# Editing a nanobody against a DUF1284 protein

A tryptophan, flanked by an aspartate and a leucine, sits where a loop meets a helix on the target, a DUF1284 domain-containing protein from a Nitrospirota bacterium. The binder is a nanobody, numbered sequentially along its chain. Every structure and binding outcome here is a model's prediction, plausible but never measured.

Target: MIKLRGHHLVCLHFFSGESFSEEFISNLRDIKKRANEGETINTGYQADDICKMCVYLKNKKCLYSENADIEIMNMDKTAMALLELKQNTNLKWQKISARLPSMFKDWYIKYCVECDWLNICRKNKEFLKLIAAF

Starting nanobody: QVQLQESGGGLVQPGGSLRLSCAASGLTSSRYRMSWYRQAPGKERELVATTGSKGGYAQYADSVKGRFTISRDNAKNTVSLQMNSLKPEDTAVYYCNLESVEDDELYIYWGQGTQVTVSS

Structure prediction before any mutation:
Amino acid sequence: MIKLRGHHLVCLHFFSGESFSEEFISNLRDIKKRANEGETINTGYQADDICKMCVYLKNKKCLYSENADIEIMNMDKTAMALLELKQNTNLKWQKISARLPSMFKDWYIKYCVECDWLNICRKNKEFLKLIAAF
Amino acid sequence: QVQLQESGGGLVQPGGSLRLSCAASGLTSSRYRMSWYRQAPGKERELVATTGSKGGYAQYADSVKGRFTISRDNAKNTVSLQMNSLKPEDTAVYYCNLESVEDDELYIYWGQGTQVTVSS
């Protein structure tokens, strides 16, 4: 079972991990492969299986910036609301993917415009397809 | 109402440097992204560099990494592109791009472009 926090349910469709450590990228690829192969996703609001290999994770909190942990928890809540999911829900990755078109414009406006990693996601073909429909 | 003004283009020899600047006027939102794109003759417009408003993390096209640096002055709503070690392949019209969010709507603005020519 793969544990993913709210904003990872959206962003991991597009994020390659470019600019992160080889250990982070390797873990990300493994999780994405397992998700695509049908392993169950469990939803939440806390540091997850992606976060555990992230350099910014300290004492169960994201330290990317001064207020990052609060900001990404708010992102998680917004993602879950837009995807119409509750915490501790078990589902398949493909079901999450199918919900993206109906919510992605709102997500992009709220978070992607100012995101430090937008250019990485912009290399992803599905990302480009979603924003072209705007 | 929002307008983008690019400056700093010109003719330079290979190995030389240029600094492009773009100022946004009429901007009322604090939620925006500024980027540089370029378009060479016969090619599609491509992203060169972009920077987010938080943390200052910059992203670059692979072809310019290590040579170009994007920087942003939020007080002046200005973005700059320092271009070092210029190559003939960098010859293009460079466009400033602004994506702004106002009242939960996305607005996209383009400058008129500034020519950069790298030639001996």

At the start, the binder's CDR1 and CDR2 lay along the target stretch from Val113 to Ile120, which includes that tryptophan, Trp117. CDR3 rested against the target helix bearing Tyr108 and Ile109.

## 1. R33W

R33W, in CDR1, ranked far lower than the starting design. The binder's Arg33 had hydrogen-bonded to the backbone of the target's Val113 and Cys115 while lying against Val113 and Leu118. With tryptophan, the model found no reliable binding mode. A rigid ring probably cannot replace arginine's flexible stem and hydrogen-donating tip.

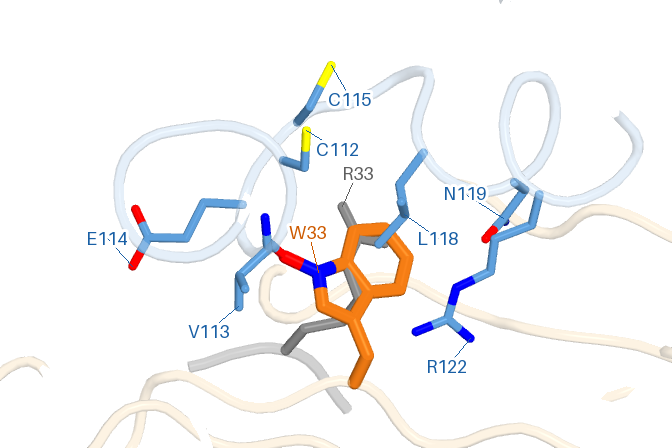
R33W, with the old side chain gray, the new one orange, and target residues including Val113, Cys115 and Leu118 blue. Here and below, any dashes link polar atoms that lie close in one sampled model; the text follows the consensus of the predictions, so the two can differ.

## 2. G56I+Y57T

With G56I+Y57T in CDR2, the nanobody was expected to be a much stronger binder, and it became the best design so far. Gly56 had only grazed the target's Asp116, whereas Ile56 nestled against Tyr64 and Ser65 and bonded to Asp116 through its backbone. Thr57 gave up tyrosine's hydrogen bond to the target's Ser19, stayed against Asp116 and Trp117, and formed hydrogen bonds with Tyr64 and Asp116.

The binder's Gly52 and Ser53 also gained backbone bonds, suggesting that the whole loop had seated more closely. Neither edit could be credited separately.

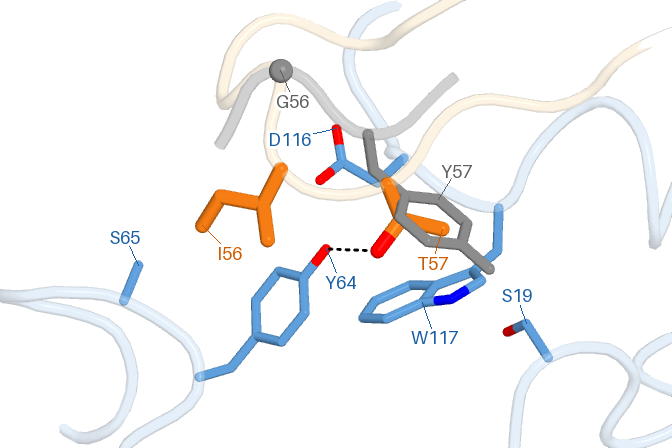
G56I+Y57T near the target's Ser19, Tyr64, Ser65, Asp116 and Trp117.

## 3. I56T

I56T ranked far below the best design so far. Threonine lost isoleucine's contact with the target's Tyr64 and Ser65 and its backbone bond to Asp116. The backbone bonds of the binder's Gly52 and Ser53 went too. Both side chains branch near the backbone, so isoleucine's larger nonpolar surface was probably what steadied the loop.

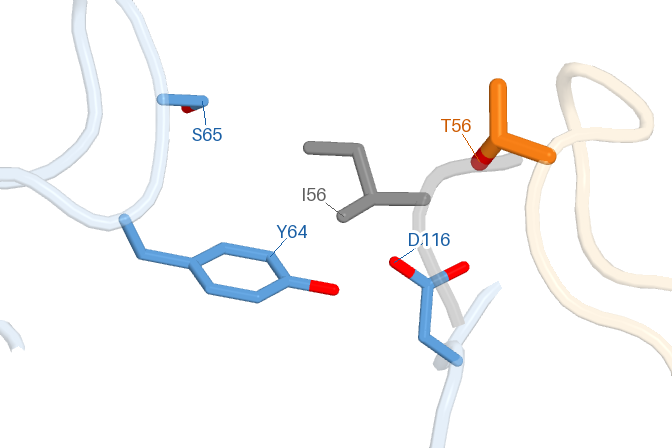
I56T beside the target's Tyr64, Ser65 and Asp116.

## 4. T57W+E99D

A much weaker binder was predicted for T57W+E99D, which could not be placed confidently on the target. Tryptophan removed the small polar group with which the binder's Thr57 had bonded to the target's Tyr64. In CDR3, aspartate shortened Glu99, which had reached the target's Tyr108 and formed a salt bridge with Arg122. Either edit could have been responsible.

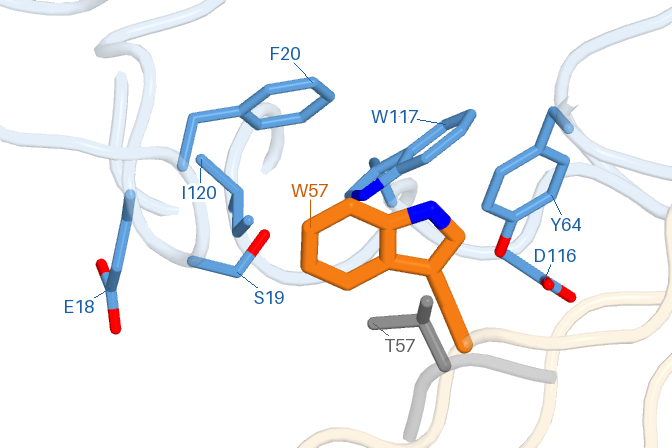
T57W laid onto the earlier design's pose, near the target's Tyr64, Asp116 and Trp117.

## 5. I56L+T57I

The variant I56L+T57I ranked lower than the best design so far. Leu56 still touched the target's Tyr64 but lost Ser65 and the backbone bond to Asp116. Ile57 lay against Tyr64, Asp116 and Trp117 without any of threonine's hydrogen bonds, and the binder's Gly55 also let go of Asp116. Nonpolar contact alone apparently could not replace the polar network.

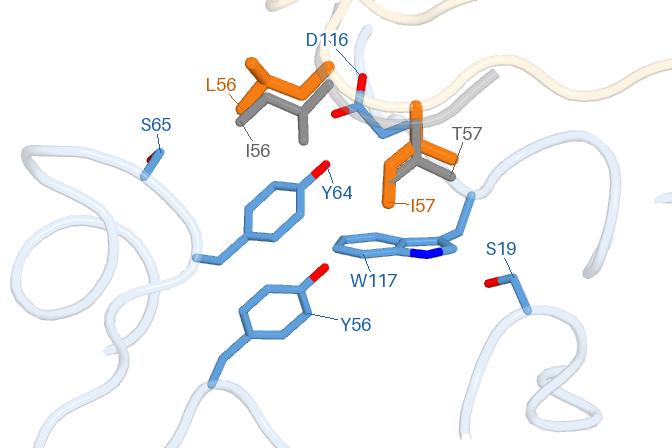
I56L+T57I among the target's Tyr64, Ser65, Asp116 and Trp117.

## 6. R31G+G52K

R31G+G52K was expected to be a far weaker binder, and its placement on the target was uncertain. In CDR1, Arg31 had formed a salt bridge with the target's Glu114 and hydrogen bonds to the backbone of Ile109 and Lys110. In CDR2, Gly52 had bonded to Asp116 through its backbone. Removing one long side chain or inserting the other might have upset the fit, and this variant could not say which.

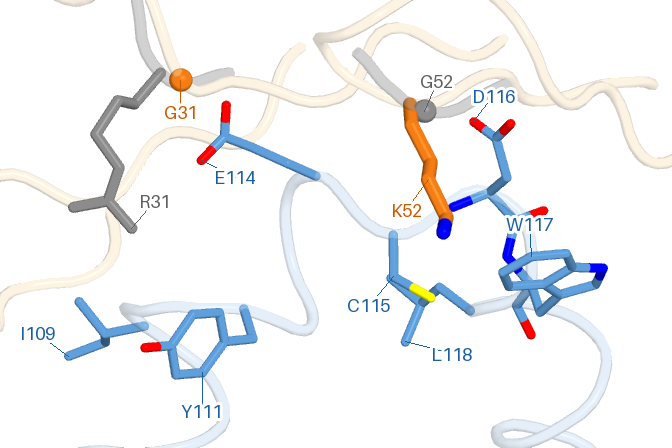
R31G+G52K laid onto the earlier design's pose, near the target's Ile109, Glu114 and Asp116.

## 7. S53G+K54E

The CDR2 pair S53G+K54E ranked much lower. Gly53 kept serine's backbone bond to the target's Glu114 but no longer rested against that residue. Lys54 had formed a salt bridge with the target's Glu71, and Glu54 put a negative charge there instead. The binder's Gly55, Ile56 and Thr57 also lost backbone bonds. Repulsion was a plausible cause, although a more flexible loop may have contributed.

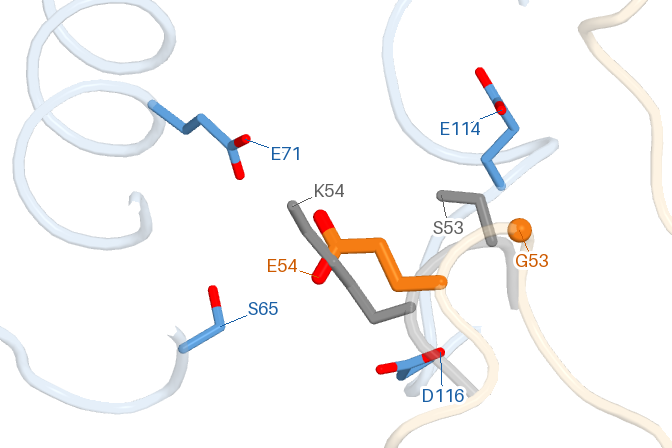
S53G+K54E near the target's Ser65, Glu71, Glu114 and Asp116.

## 8. G52R+T57K

For G52R+T57K, the prediction was a much weaker binder. Arg52 gained a salt bridge with the target's Asp116 and a bond to the backbone of Glu114. However, Lys57 held no lasting contact where threonine had engaged Tyr64, Asp116 and Trp117, and the binder's Ser53 lost its backbone bond. Complementary charge seemingly did not make up for a disturbed loop.

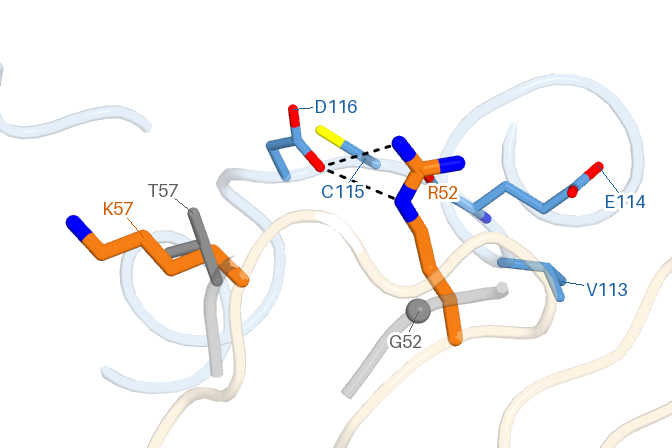
G52R+T57K with the old binder laid onto the new pose, beside the target's Val113, Glu114, Cys115 and Asp116.

## 9. R31G

R31G alone ranked higher and was carried forward in the best design so far. Glycine only brushed the target's Glu114, giving up arginine's salt bridge and hydrogen bonds. Elsewhere, the binder's Lys54 came against the target's Tyr64, and Leu106 against Phe134. These modest gains did not clearly explain the result, though the nanobody may have settled better without the long side chain. The outcome also pointed to G52K as the likely problem in variant 6.

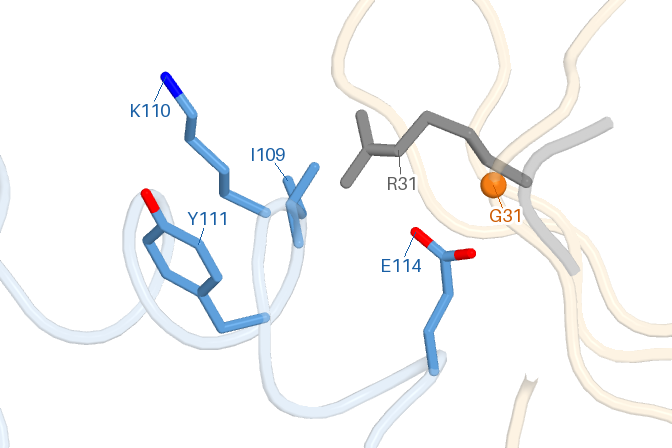
R31G near the target's Ile109, Lys110 and Glu114.

## 10. S53N

S53N ranked about level with the best design so far and was not kept. Asparagine preserved serine's contacts with the target's Glu114 and added a hydrogen bond, while the binder's framework Arg72 formed a salt bridge with the same glutamate. Such polar contacts may gain little because they replace bonds to water.

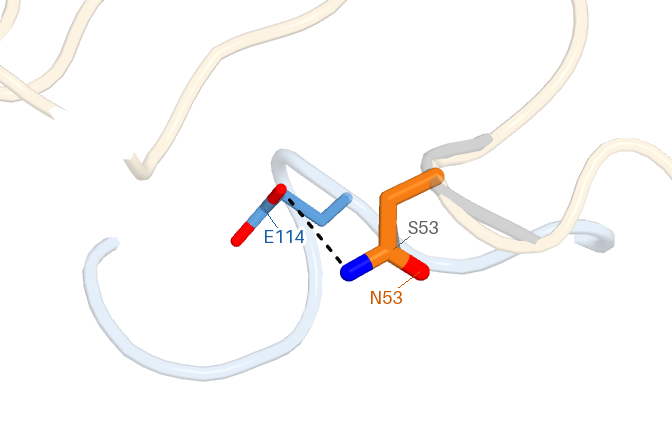
S53N beside the target's Glu114.

## 11. S53K+D104N

S53K+D104N was expected to be a stronger binder and became the best design so far. Lys53 kept serine's backbone bond and contact with the target's Glu114. In CDR3, Asp104 had skimmed the target's Ile109, and Asn104 lightly touched both Ile109 and Lys105. The binder's Tyr32 gained a backbone bond to Glu114, and Arg72 gained the salt bridge seen in variant 10.

Both edits made the binder more positive, which may suit this acidic site, but Lys53 formed no salt bridge itself and neither edit was tested alone.

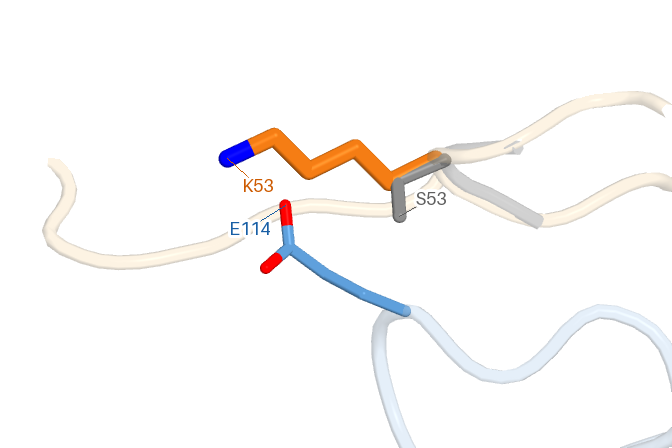
S53K beside the target's Glu114.

## 12. R33L+T57W

R33L+T57W ranked far lower, with no dependable model of the complex. Leucine could not supply the binder's Arg33 side-chain bonds to the backbone of the target's Val113 and Cys115. Tryptophan again replaced the threonine that bonded to the target's Tyr64. With both contact points changed, the loss could not be divided between them.

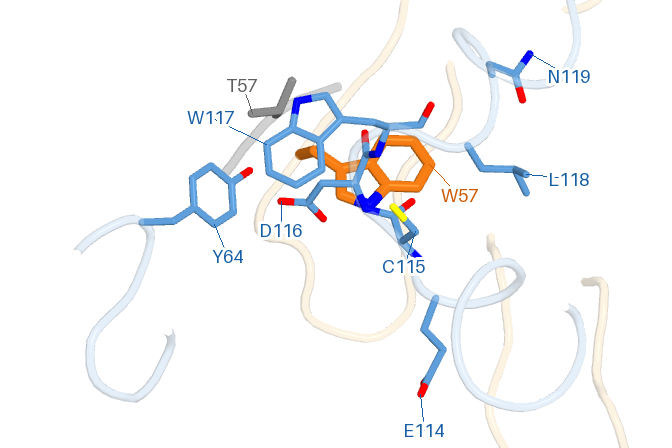
T57W laid onto the earlier design's pose, near the target's Tyr64, Asp116 and Trp117.

## 13. T57W

On its own, T57W was also expected to be a much weaker binder and yielded no trustworthy placement. The large ring probably could not fit where the binder's Thr57 lay between the target's Tyr64 and Trp117, at least with Ile56 beside it. This edit could therefore account for variants 4 and 12, leaving the separate effects of E99D and R33L unknown.

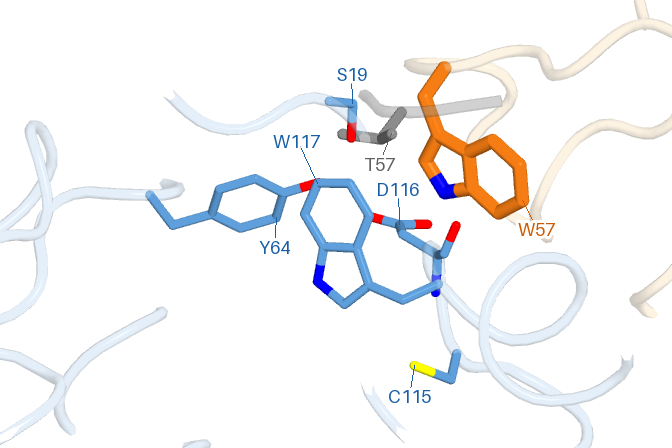
T57W among the target's Ser19, Tyr64, Asp116 and Trp117.

## 14. Y32F

The ranking was essentially unchanged by Y32F in CDR1, and tyrosine stayed. Both residues bonded to the target's Glu114 through the binder's backbone, so the tyrosine hydroxyl appeared dispensable.

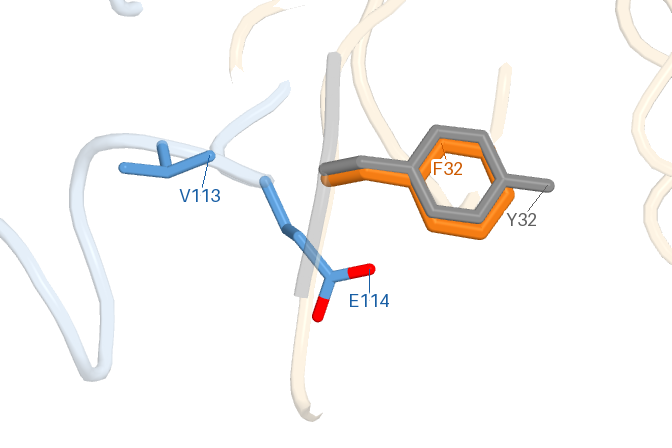
Y32F near the target's Val113 and Glu114.

## 15. S30V+G52A

S30V+G52A ranked far below the best design so far. In CDR1, valine only grazed the target's Glu114, as serine had. Ala52 pressed against Glu114 and lost glycine's backbone bond to Asp116. The binder's Tyr32 and Lys53 lost their backbone bonds to Glu114, although Lys54 gained one. Even a methyl group at position 52 may have displaced the loop, but S30V could not be ruled out.

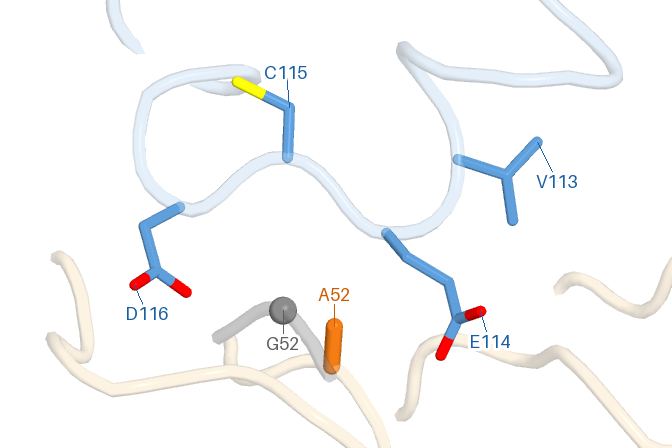
G52A beside the target's Val113, Glu114, Cys115 and Asp116.

## What the target wants from a binder

The best design overall was variant 11, carrying R31G+S53K+G56I+Y57T+D104N. It ranked far higher than the start, and its interface was predicted with confidence.

Final nanobody: QVQLQESGGGLVQPGGSLRLSCAASGLTSSGYRMSWYRQAPGKERELVATTGKKGITAQYADSVKGRFTISRDNAKNTVSLQMNSLKPEDTAVYYCNLESVEDNELYIYWGQGTQVTVSS

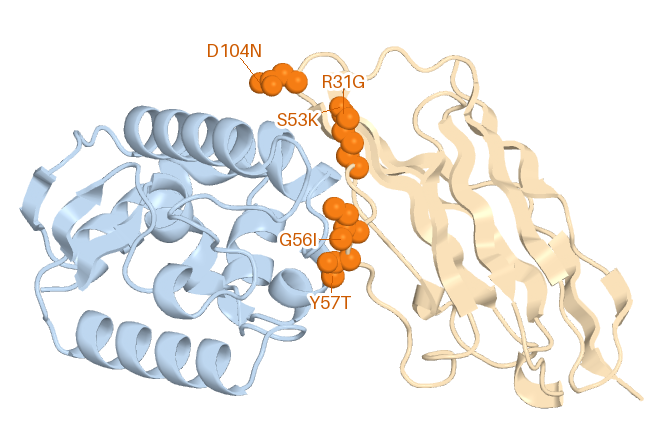
The final complex, with the target pale blue, the binder pale orange, and side chains that differ from the start as orange spheres.

The predictions favor a CDR2 whose backbone lies close against the target's Glu114 and Asp116. That fit went with nonpolar Ile56 against the target's Tyr64 and Ser65, small polar Thr57 between Tyr64 and Trp117, and positive Lys54 facing Glu71. Glycine looked safest at binder position 52, since every variant with a side chain there ranked far lower, though each carried a second edit.

Beyond CDR2, they favor keeping the binder's Arg33 against the backbone of the target's Val113 and Cys115, and glycine over arginine at position 31. Positions 32 and 53 tolerated conservative changes. In CDR3, Glu99 paired with the target's Arg122, while Val101 and Leu106 covered the nonpolar surface around Ile109, although none was tested alone.

The predictions argue against tryptophan at binder positions 33 or 57, threonine at 56, and probably a negative charge at 54. Added salt bridges or nonpolar contacts did not rescue variants that lost the close backbone fit of CDR2.